Biochemist: The target is a TfoX N-terminal domain-containing protein from a Rhodospirillaceae bacterium. The site spans several strands and their neighbouring loops, and the binder is a nanobody, numbered sequentially along its chain.

Target: MTKHAYQRQLEALITATEIPGRCEITYKSVFGAVAAYADGEIFMTCGNFGLALKLPGDVCATLMAMGTGSPLKYFEKGHIKRNYVVLHDHALNDRARMKRLLDNSLAFIQDGRS

Starting binder: EVQLQESGGGLVQAGGSLRLSCAASGRTLSDYVMGWFRQAPGKEREFVAEIDWGDGDTYYADSVKGRFTISRDNAKNTVYLQMNSLKPEDTAVYYCAAVDFSRGDWDYWGQGTQVTVSS

Structure prediction before any mutation:
Amino acid sequence: MTKHAYQRQLEALITATEIPGRCEITYKSVFGAVAAYADGEIFMTCGNFGLALKLPGDVCATLMAMGTGSPLKYFEKGHIKRNYVVLHDHALNDRARMKRLLDNSLAFIQDGRS
Amino acid sequence: EVQLQESGGGLVQAGGSLRLSCAASGRTLSDYVMGWFRQAPGKEREFVAEIDWGDGDTYYADSVKGRFTISRDNAKNTVYLQMNSLKPEDTAVYYCAAVDFSRGDWDYWGQGTQVTVSS
Repeated sequence: MTKHAYQRQLEALITATEIPGRCEITYKSVFGAVAAYADGEIFMTCGNFGLALKLPGDVCATLMAMGTGSPLKYFEKGHIKRNYVVLHDHALNDRARMKRLLDNSLAFIQDGRS
Repeated sequence: EVQLQESGGGLVQAGGSLRLSCAASGRTLSDYVMGWFRQAPGKEREFVAEIDWGDGDTYYADSVKGRFTISRDNAKNTVYLQMNSLKPEDTAVYYCAAVDFSRGDWDYWGQGTQVTVSS
């Protein structure tokens, strides 16, 4: 999947929620991945590792226990990233769940700014 | 491709401090997961510290946690390792390393800089 396709996937999720009217969304493309930022803070990324959302640790653990998400590694030899979960297709296709998760992610990163 | 060059190594007394630098050319360091590794004579290379591209989150080996700090200066395209409360066990060649997401491992390495901590 190309970085244009990754960015379009992130944009589609963001547009399907009302996030753009609540904060400034920007994107950063790197080789093999794209990240979305809300008011300068990263909250979502997409690459060959899948689509990952930054969330409170207990929410990440719950999603993994439910079989809805997996740990994020940026590369095979890398660390499991704290406060991220790679969302499975069933979660990504559940619009109501995705809206709730995106709202939670935005709240989480806003608390972390201070 | 990215080329990495370490500097700042040297001889220091136990309890002292050093700051290592890793300058990059060819690519912007903030696009990479960056790390520091070290290798003492007769030992395998070991992980020391990592800084992530996206949010700049950091990870440390237990042996250096609380004493070493990895940081990045995007304007200078440079990664640093601040080493405080140095111990003789920290004596090693220190390597800067990088990976992009299309790889699977630490594929870009500097030549290393020697740190020697005297007792």

Structural biologist: The complexes are computer models, so structures and outcomes alike are predicted, not measured. The site mixes greasy target residues, including Val30, Phe31, Tyr74 and Phe75, with the basic Lys28, Lys77, Lys81 and Arg82. Each trial mutates the parent, meaning the best binder so far.

Biochemist: Is binding gained or reduced with Asp52→Thr, Gly54→Arg and Phe101→Lys?

Structural biologist: Greatly reduced, the prediction says, with no reliable placement. In the parent, Asp52 pairs with target Lys81, and Phe101 lies against target Val30, Ala33 and Tyr74. Removing an acid and adding positive charges probably suits this basic, greasy site poorly.

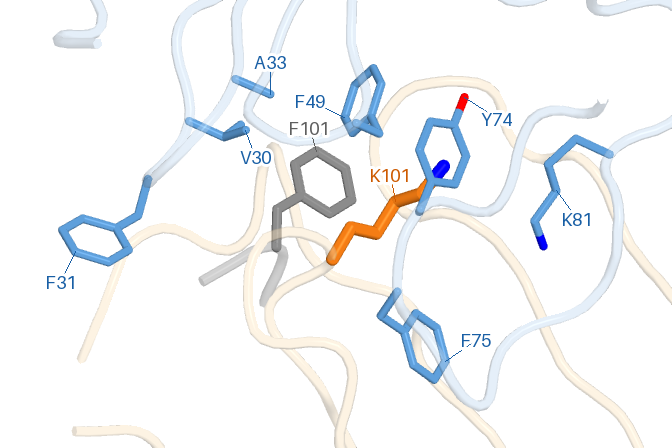
Phe101→Lys overlaid on the parent's pose, with the old side chain gray, the new orange, and target residues including Val30, Ala33 and Tyr74 blue. Here and below, any dashes link polar atoms that lie close in one sampled model; the text counts only contacts that most of the models share.

Biochemist: After Ser30→Gly, does the binder attach better?

Structural biologist: No, it is predicted to attach far less well, in no dependable pose. The binder's Ser30 hydrogen-bonds to target Lys28 through both backbone and side chain. Glycine lacks the hydroxyl and may loosen CDR1.

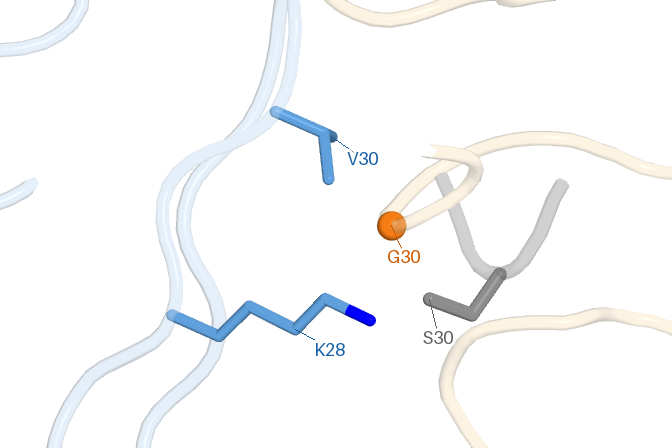
Ser30→Gly overlaid on the parent's pose, beside target Lys28 and Val30.

Biochemist: Are Gly54→Met, Val99→Asn and Asp105→Asn likely to hurt?

Structural biologist: No, they are predicted to help, and this becomes the parent. Met54 keeps the backbone hydrogen bond to target Tyr37 and adds contact with Ala35, Ile42, Thr45 and Tyr84. Both asparagines only graze target Phe75, and the salt bridge to Lys77 goes. Burying methionine may contribute, but the mutations arrive together.

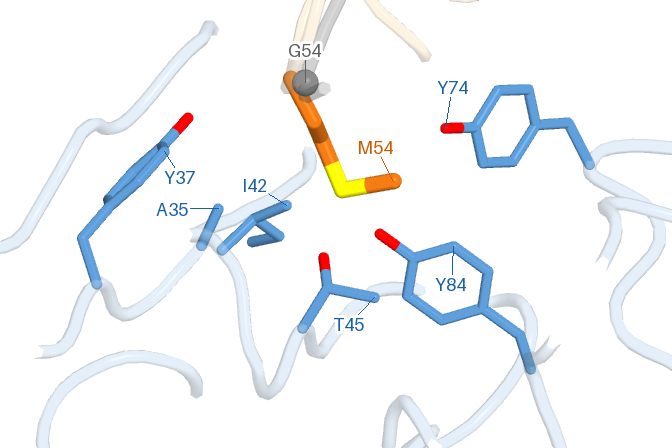
Gly54→Met among target Ala35, Tyr37, Ile42, Thr45 and Tyr84.

Biochemist: Stronger or weaker with Ser30→Gly, Met54→Ser and Ser102→Met?

Structural biologist: Much weaker, as modelled. The binder shifts: Gly30 loses the bond to target Lys28, Ser54 moves over to target Phe31, and Met102 leaves Phe31 for Phe75 and Gly78. The new contacts apparently fail to replace the old.

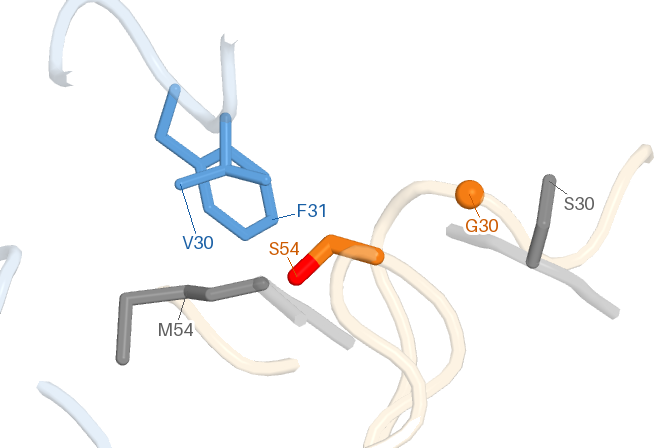
Met54→Ser and Ser30→Gly near target Val30 and Phe31, with the parent overlaid on the new pose.

Biochemist: How does Met54→Ser alone compare with the parent?

Structural biologist: Its predicted affinity falls far short. Serine keeps the bond to target Tyr37 and adds one to Tyr74, but gives up methionine's nonpolar contacts, which this parent seems to need.

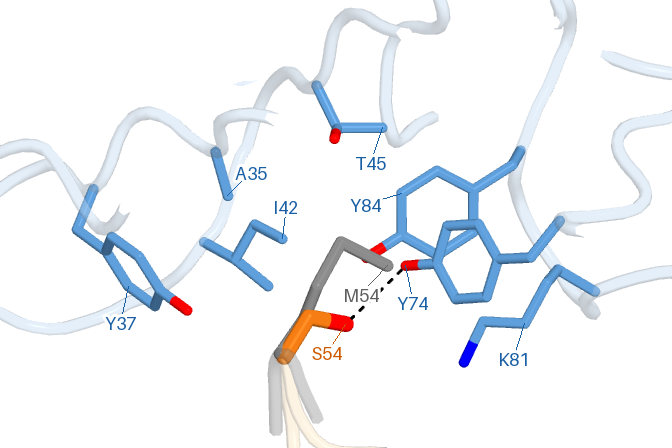
Met54→Ser near target Tyr37, Ile42 and Tyr74.

Biochemist: Would Met54→Ser, Ser102→Met and Asn105→Asp bind less well?

Structural biologist: Yes, far less well in the prediction. Methionine's contacts around target Ile42 are again given up, and the pose is too uncertain to show what the other mutations do.

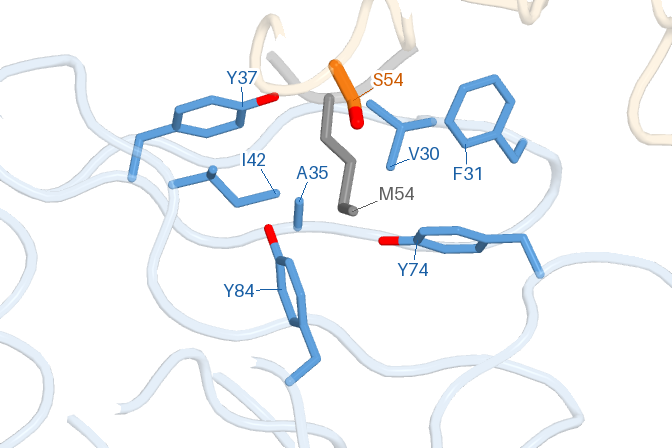
Met54→Ser with target Phe31, Tyr37, Ile42 and Tyr74.

Biochemist: Do Met54→Gly, Tyr59→Trp and Gly104→Gln gain or reduce binding?

Structural biologist: They sharply reduce predicted binding. Gly54 only brushes target Tyr37 and Ile42. Trp59 still meets target His79 and Lys81 but lacks the hydroxyl that bonded to Arg82's backbone. Gln104 reaches target Phe75 and Glu76, apparently without compensating.

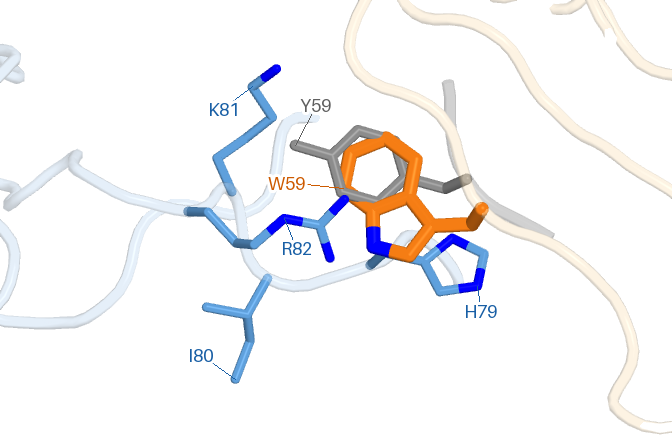
Tyr59→Trp beside target His79, Lys81 and Arg82.

Biochemist: Is attachment better after Ser30→Arg, Asp52→Thr, Asp55→Ser and Thr58→Ala?

Structural biologist: No, it is predicted to be much worse, with no settled pose. The binder loses the acids that paired with target Lys81 and Lys54, and gains an arginine near target Lys28, so charge mismatch is plausible.

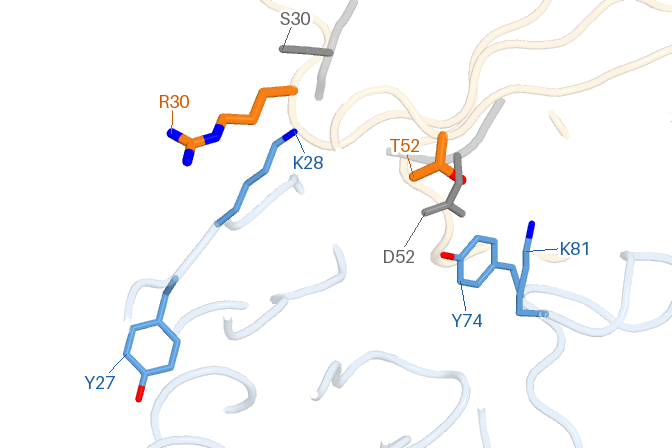
Asp52→Thr and Ser30→Arg overlaid on the parent's pose, near target Lys28, Tyr74 and Lys81.

Biochemist: Is Asp100→Glu likely to hurt?

Structural biologist: Yes, badly, by the prediction, and the placement becomes unreliable. Asp100 rests on target Phe31 and makes a backbone hydrogen bond with Gly32. Glutamate keeps the charge, so its extra length may disturb this parent's CDR3.

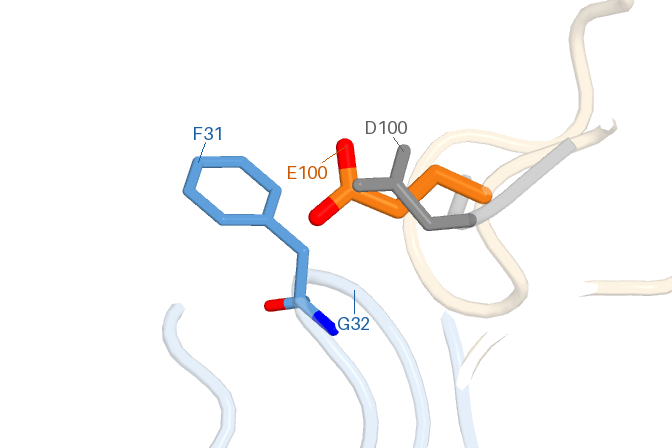
Asp100→Glu overlaid on the parent's pose, beside target Phe31 and Gly32.

Biochemist: Stronger or weaker with Asn105→Asp?

Structural biologist: Weaker, in the model. Either side chain just skims target Phe75, and the original salt bridge to Lys77 does not return. The contacts don't explain the drop.

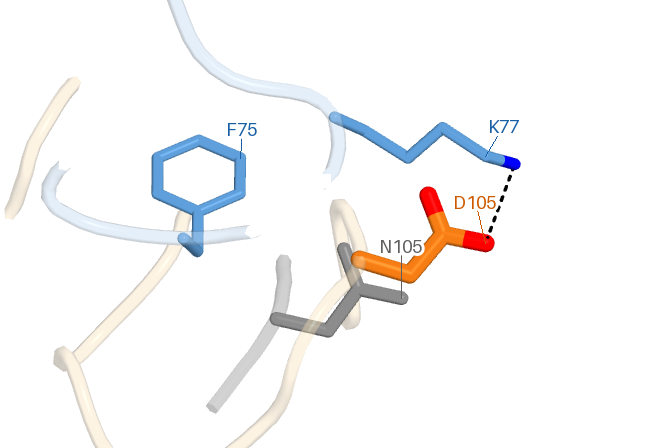
Asn105→Asp near target Phe75 and Lys77.

Biochemist: How does Val33→Thr compare?

Structural biologist: It outperforms the parent in predicted affinity and replaces it. Threonine, similar in size but polar, touches target Tyr74 more lightly than valine did, while the binder's Asp55 regains a hydrogen bond to target Tyr84. The benefit may be indirect.

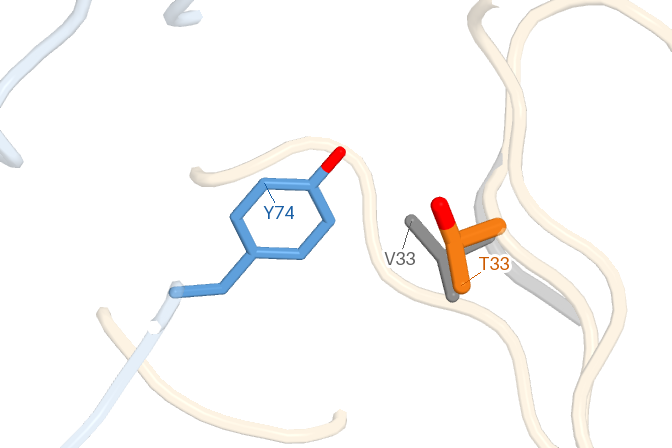
Val33→Thr beside target Tyr74.

Biochemist: Would Asp52→Asn, Asp100→Gly and Phe101→Asp bind less well?

Structural biologist: Yes, the model has them binding far less well, without a clear pose. Asn52 cannot form a salt bridge with target Lys81, Gly100 has no side chain for target Phe31, and Asp101 brings charge to a greasy patch. Any of these could be costly.

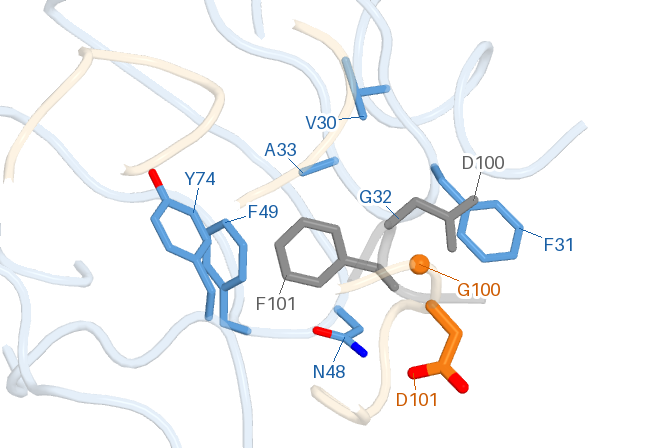
Phe101→Asp and Asp100→Gly near target Val30, Phe31, Phe49 and Tyr74.

Biochemist: Is binding gained or reduced with Asp55→Val, Tyr59→Asp and Gly104→Ala?

Structural biologist: Heavily reduced, as computed, leaving the placement in doubt. Valine cannot make Asp55's polar links to target Lys54 and Tyr84. Aspartate's charge suits target Lys81 and Arg82, but it probably cannot replace the Tyr59 ring lying along them.

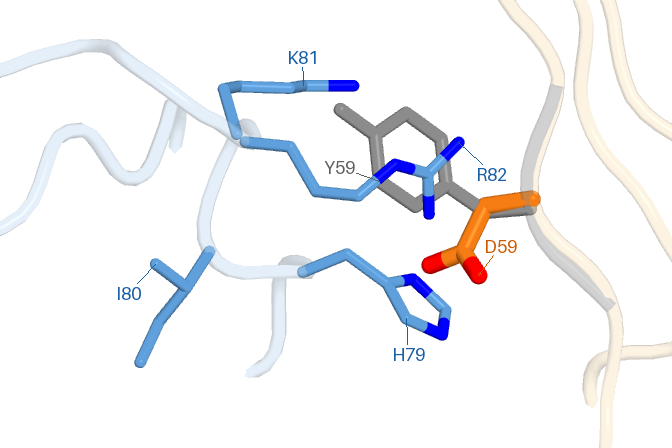
Tyr59→Asp overlaid on the parent's pose, beside target His79, Lys81 and Arg82.

Biochemist: With Thr33 now in the binder, does Asn105→Asp improve attachment?

Structural biologist: No, predicted attachment is much poorer. The side chain trades a glancing touch on target Phe75 for contact with Lys77, without a salt bridge. That hardly explains so large a loss.

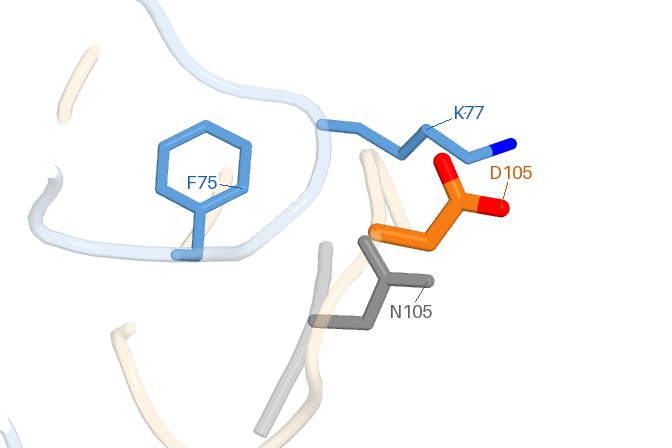
Asn105→Asp with target Phe75 and Lys77.

Biochemist: Are Asp31→Val, Asp55→Asn, Phe101→Asn and Asn105→Ser likely to hurt?

Structural biologist: Yes, severely, and the prediction yields no trustworthy pose. The binder's Asp31 and Asn105 make only light contact, so I suspect the loss of Phe101's ring or of Asp55's salt bridge to target Lys54, though neither is isolated.

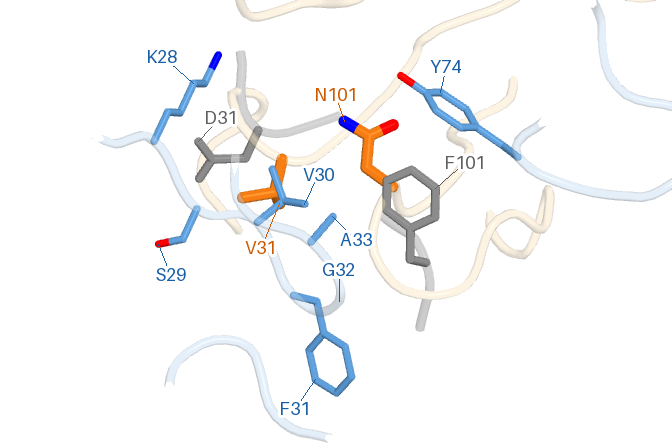
Phe101→Asn and Asp31→Val overlaid on the parent's pose, near target Lys28, Val30 and Tyr74.

Biochemist: Stronger or weaker with Leu29→Phe, Asn99→Lys and Phe101→Leu?

Structural biologist: Predicted much weaker, with no convincing placement. The binder's Leu29 has no steady target contact, so enlarging it might distort CDR1. Lys99 brings charge near target Tyr74 and Phe75, and Leu101 stays greasy but lacks the flat ring.

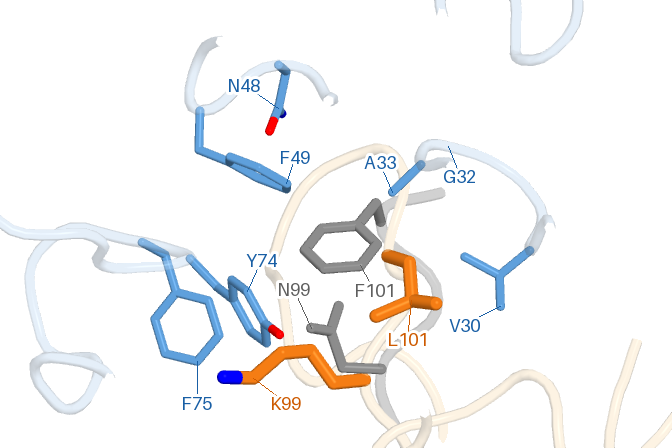
Phe101→Leu and Asn99→Lys overlaid on the parent's pose, near target Phe49, Tyr74 and Phe75.

Biochemist: How does Ser102→Met compare?

Structural biologist: It falls far below the parent in predicted affinity. Both side chains lie against target Phe31, so the extra bulk finds no new partner. The size of the loss is unexplained.

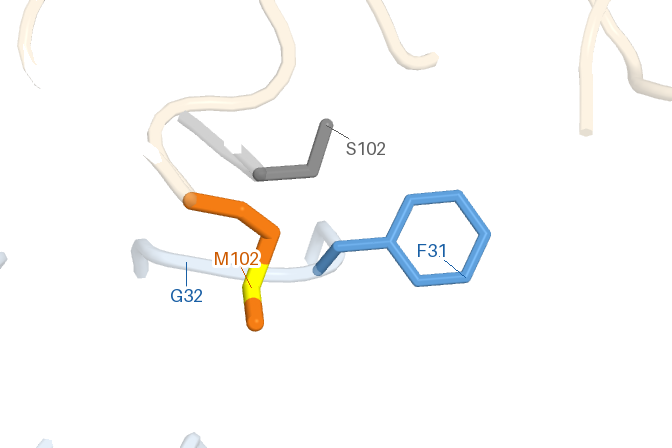
Ser102→Met beside target Phe31 and Gly32.

Biochemist: Would Phe101→Ala bind less well?

Structural biologist: Yes, far less well as predicted, and the pose becomes uncertain. A methyl group cannot cover target Val30, Gly32, Ala33, Phe49 and Tyr74 as the ring does. This single mutation suggests that Phe101 is an anchor.

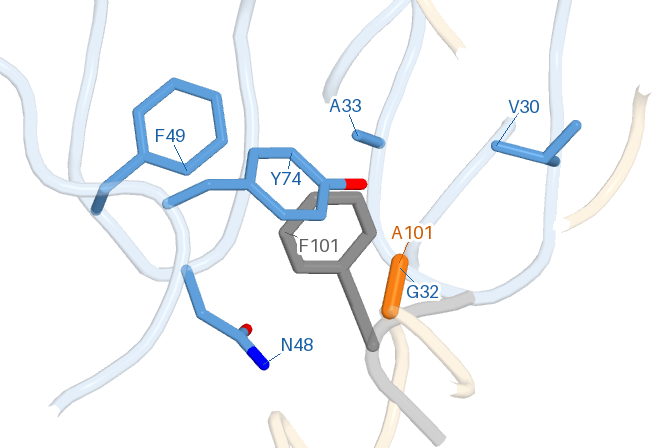
Phe101→Ala near target Val30, Ala33, Phe49 and Tyr74.

Biochemist: Is binding gained or reduced with Met54→Ser, Asp100→Glu, Ser102→Met and Asn105→Asp?

Structural biologist: Gained, in the prediction, and all are kept. Met102 leaves target Phe31 for Gly32, Ala33 and Tyr74, where Phe101 sat, and its backbone bonds to Asn48. Phe101 and Glu100 lie against target Phe31, Ser54 hydrogen-bonds to Tyr37 and Tyr74, and Asp105 meets Lys77. Each mutation alone lowered predicted binding in some parent, so they seem to cooperate, perhaps by rearranging CDR3.

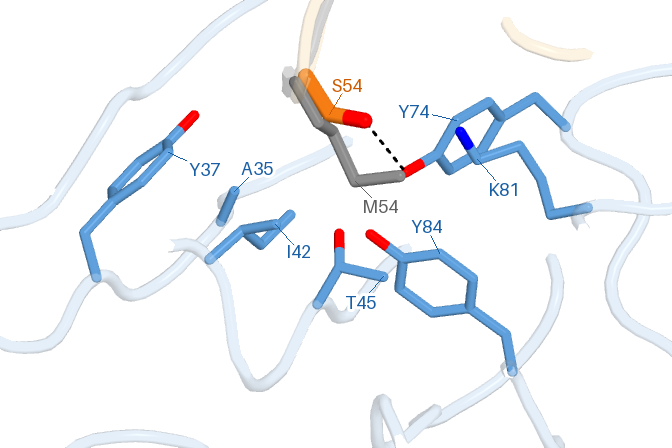
Met54→Ser among target Tyr37, Ile42, Tyr74 and Tyr84.

Biochemist: Which design is best overall?

Structural biologist: That one. It differs from the start by Val33→Thr, Gly54→Ser, Val99→Asn, Asp100→Glu and Ser102→Met, and is predicted to bind far better, with a confidently modelled interface.

Final binder: EVQLQESGGGLVQAGGSLRLSCAASGRTLSDYTMGWFRQAPGKEREFVAEIDWSDGDTYYADSVKGRFTISRDNAKNTVYLQMNSLKPEDTAVYYCAANEFMRGDWDYWGQGTQVTVSS

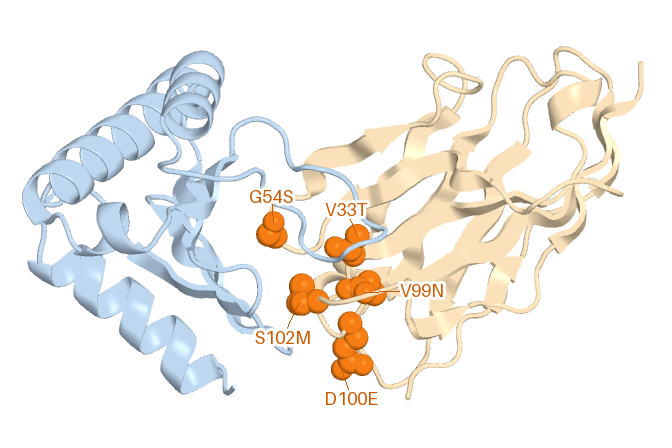
The final complex, with the target pale blue, the binder pale orange and side chains that differ from the start as orange spheres.

Biochemist: What does this target want from a binder?

Structural biologist: The predictions favor large nonpolar side chains on its greasy surface: binder Trp53 over target Val30, Ala35 and Tyr74, Phe101 on Phe31, Met102 by Ala33 and Tyr74, and Trp106 on Phe75. They also favor acids at binder positions 52, 55 and 57, facing target Lys81 and Arg82, with Tyr59 alongside and Ser30 bonding to target Lys28. Binder position 54 keeps its backbone bond to target Tyr37, preferring methionine with the earlier CDR3 and accepting serine with the rearranged one.

The predictions argue against replacing Phe101 or putting glycine at binder position 30. From combined mutations, they also caution against removing CDR2's acids or adding positive charge. Binder positions 54, 100, 102 and 105 are best judged together, since their single mutations do not foretell the combination.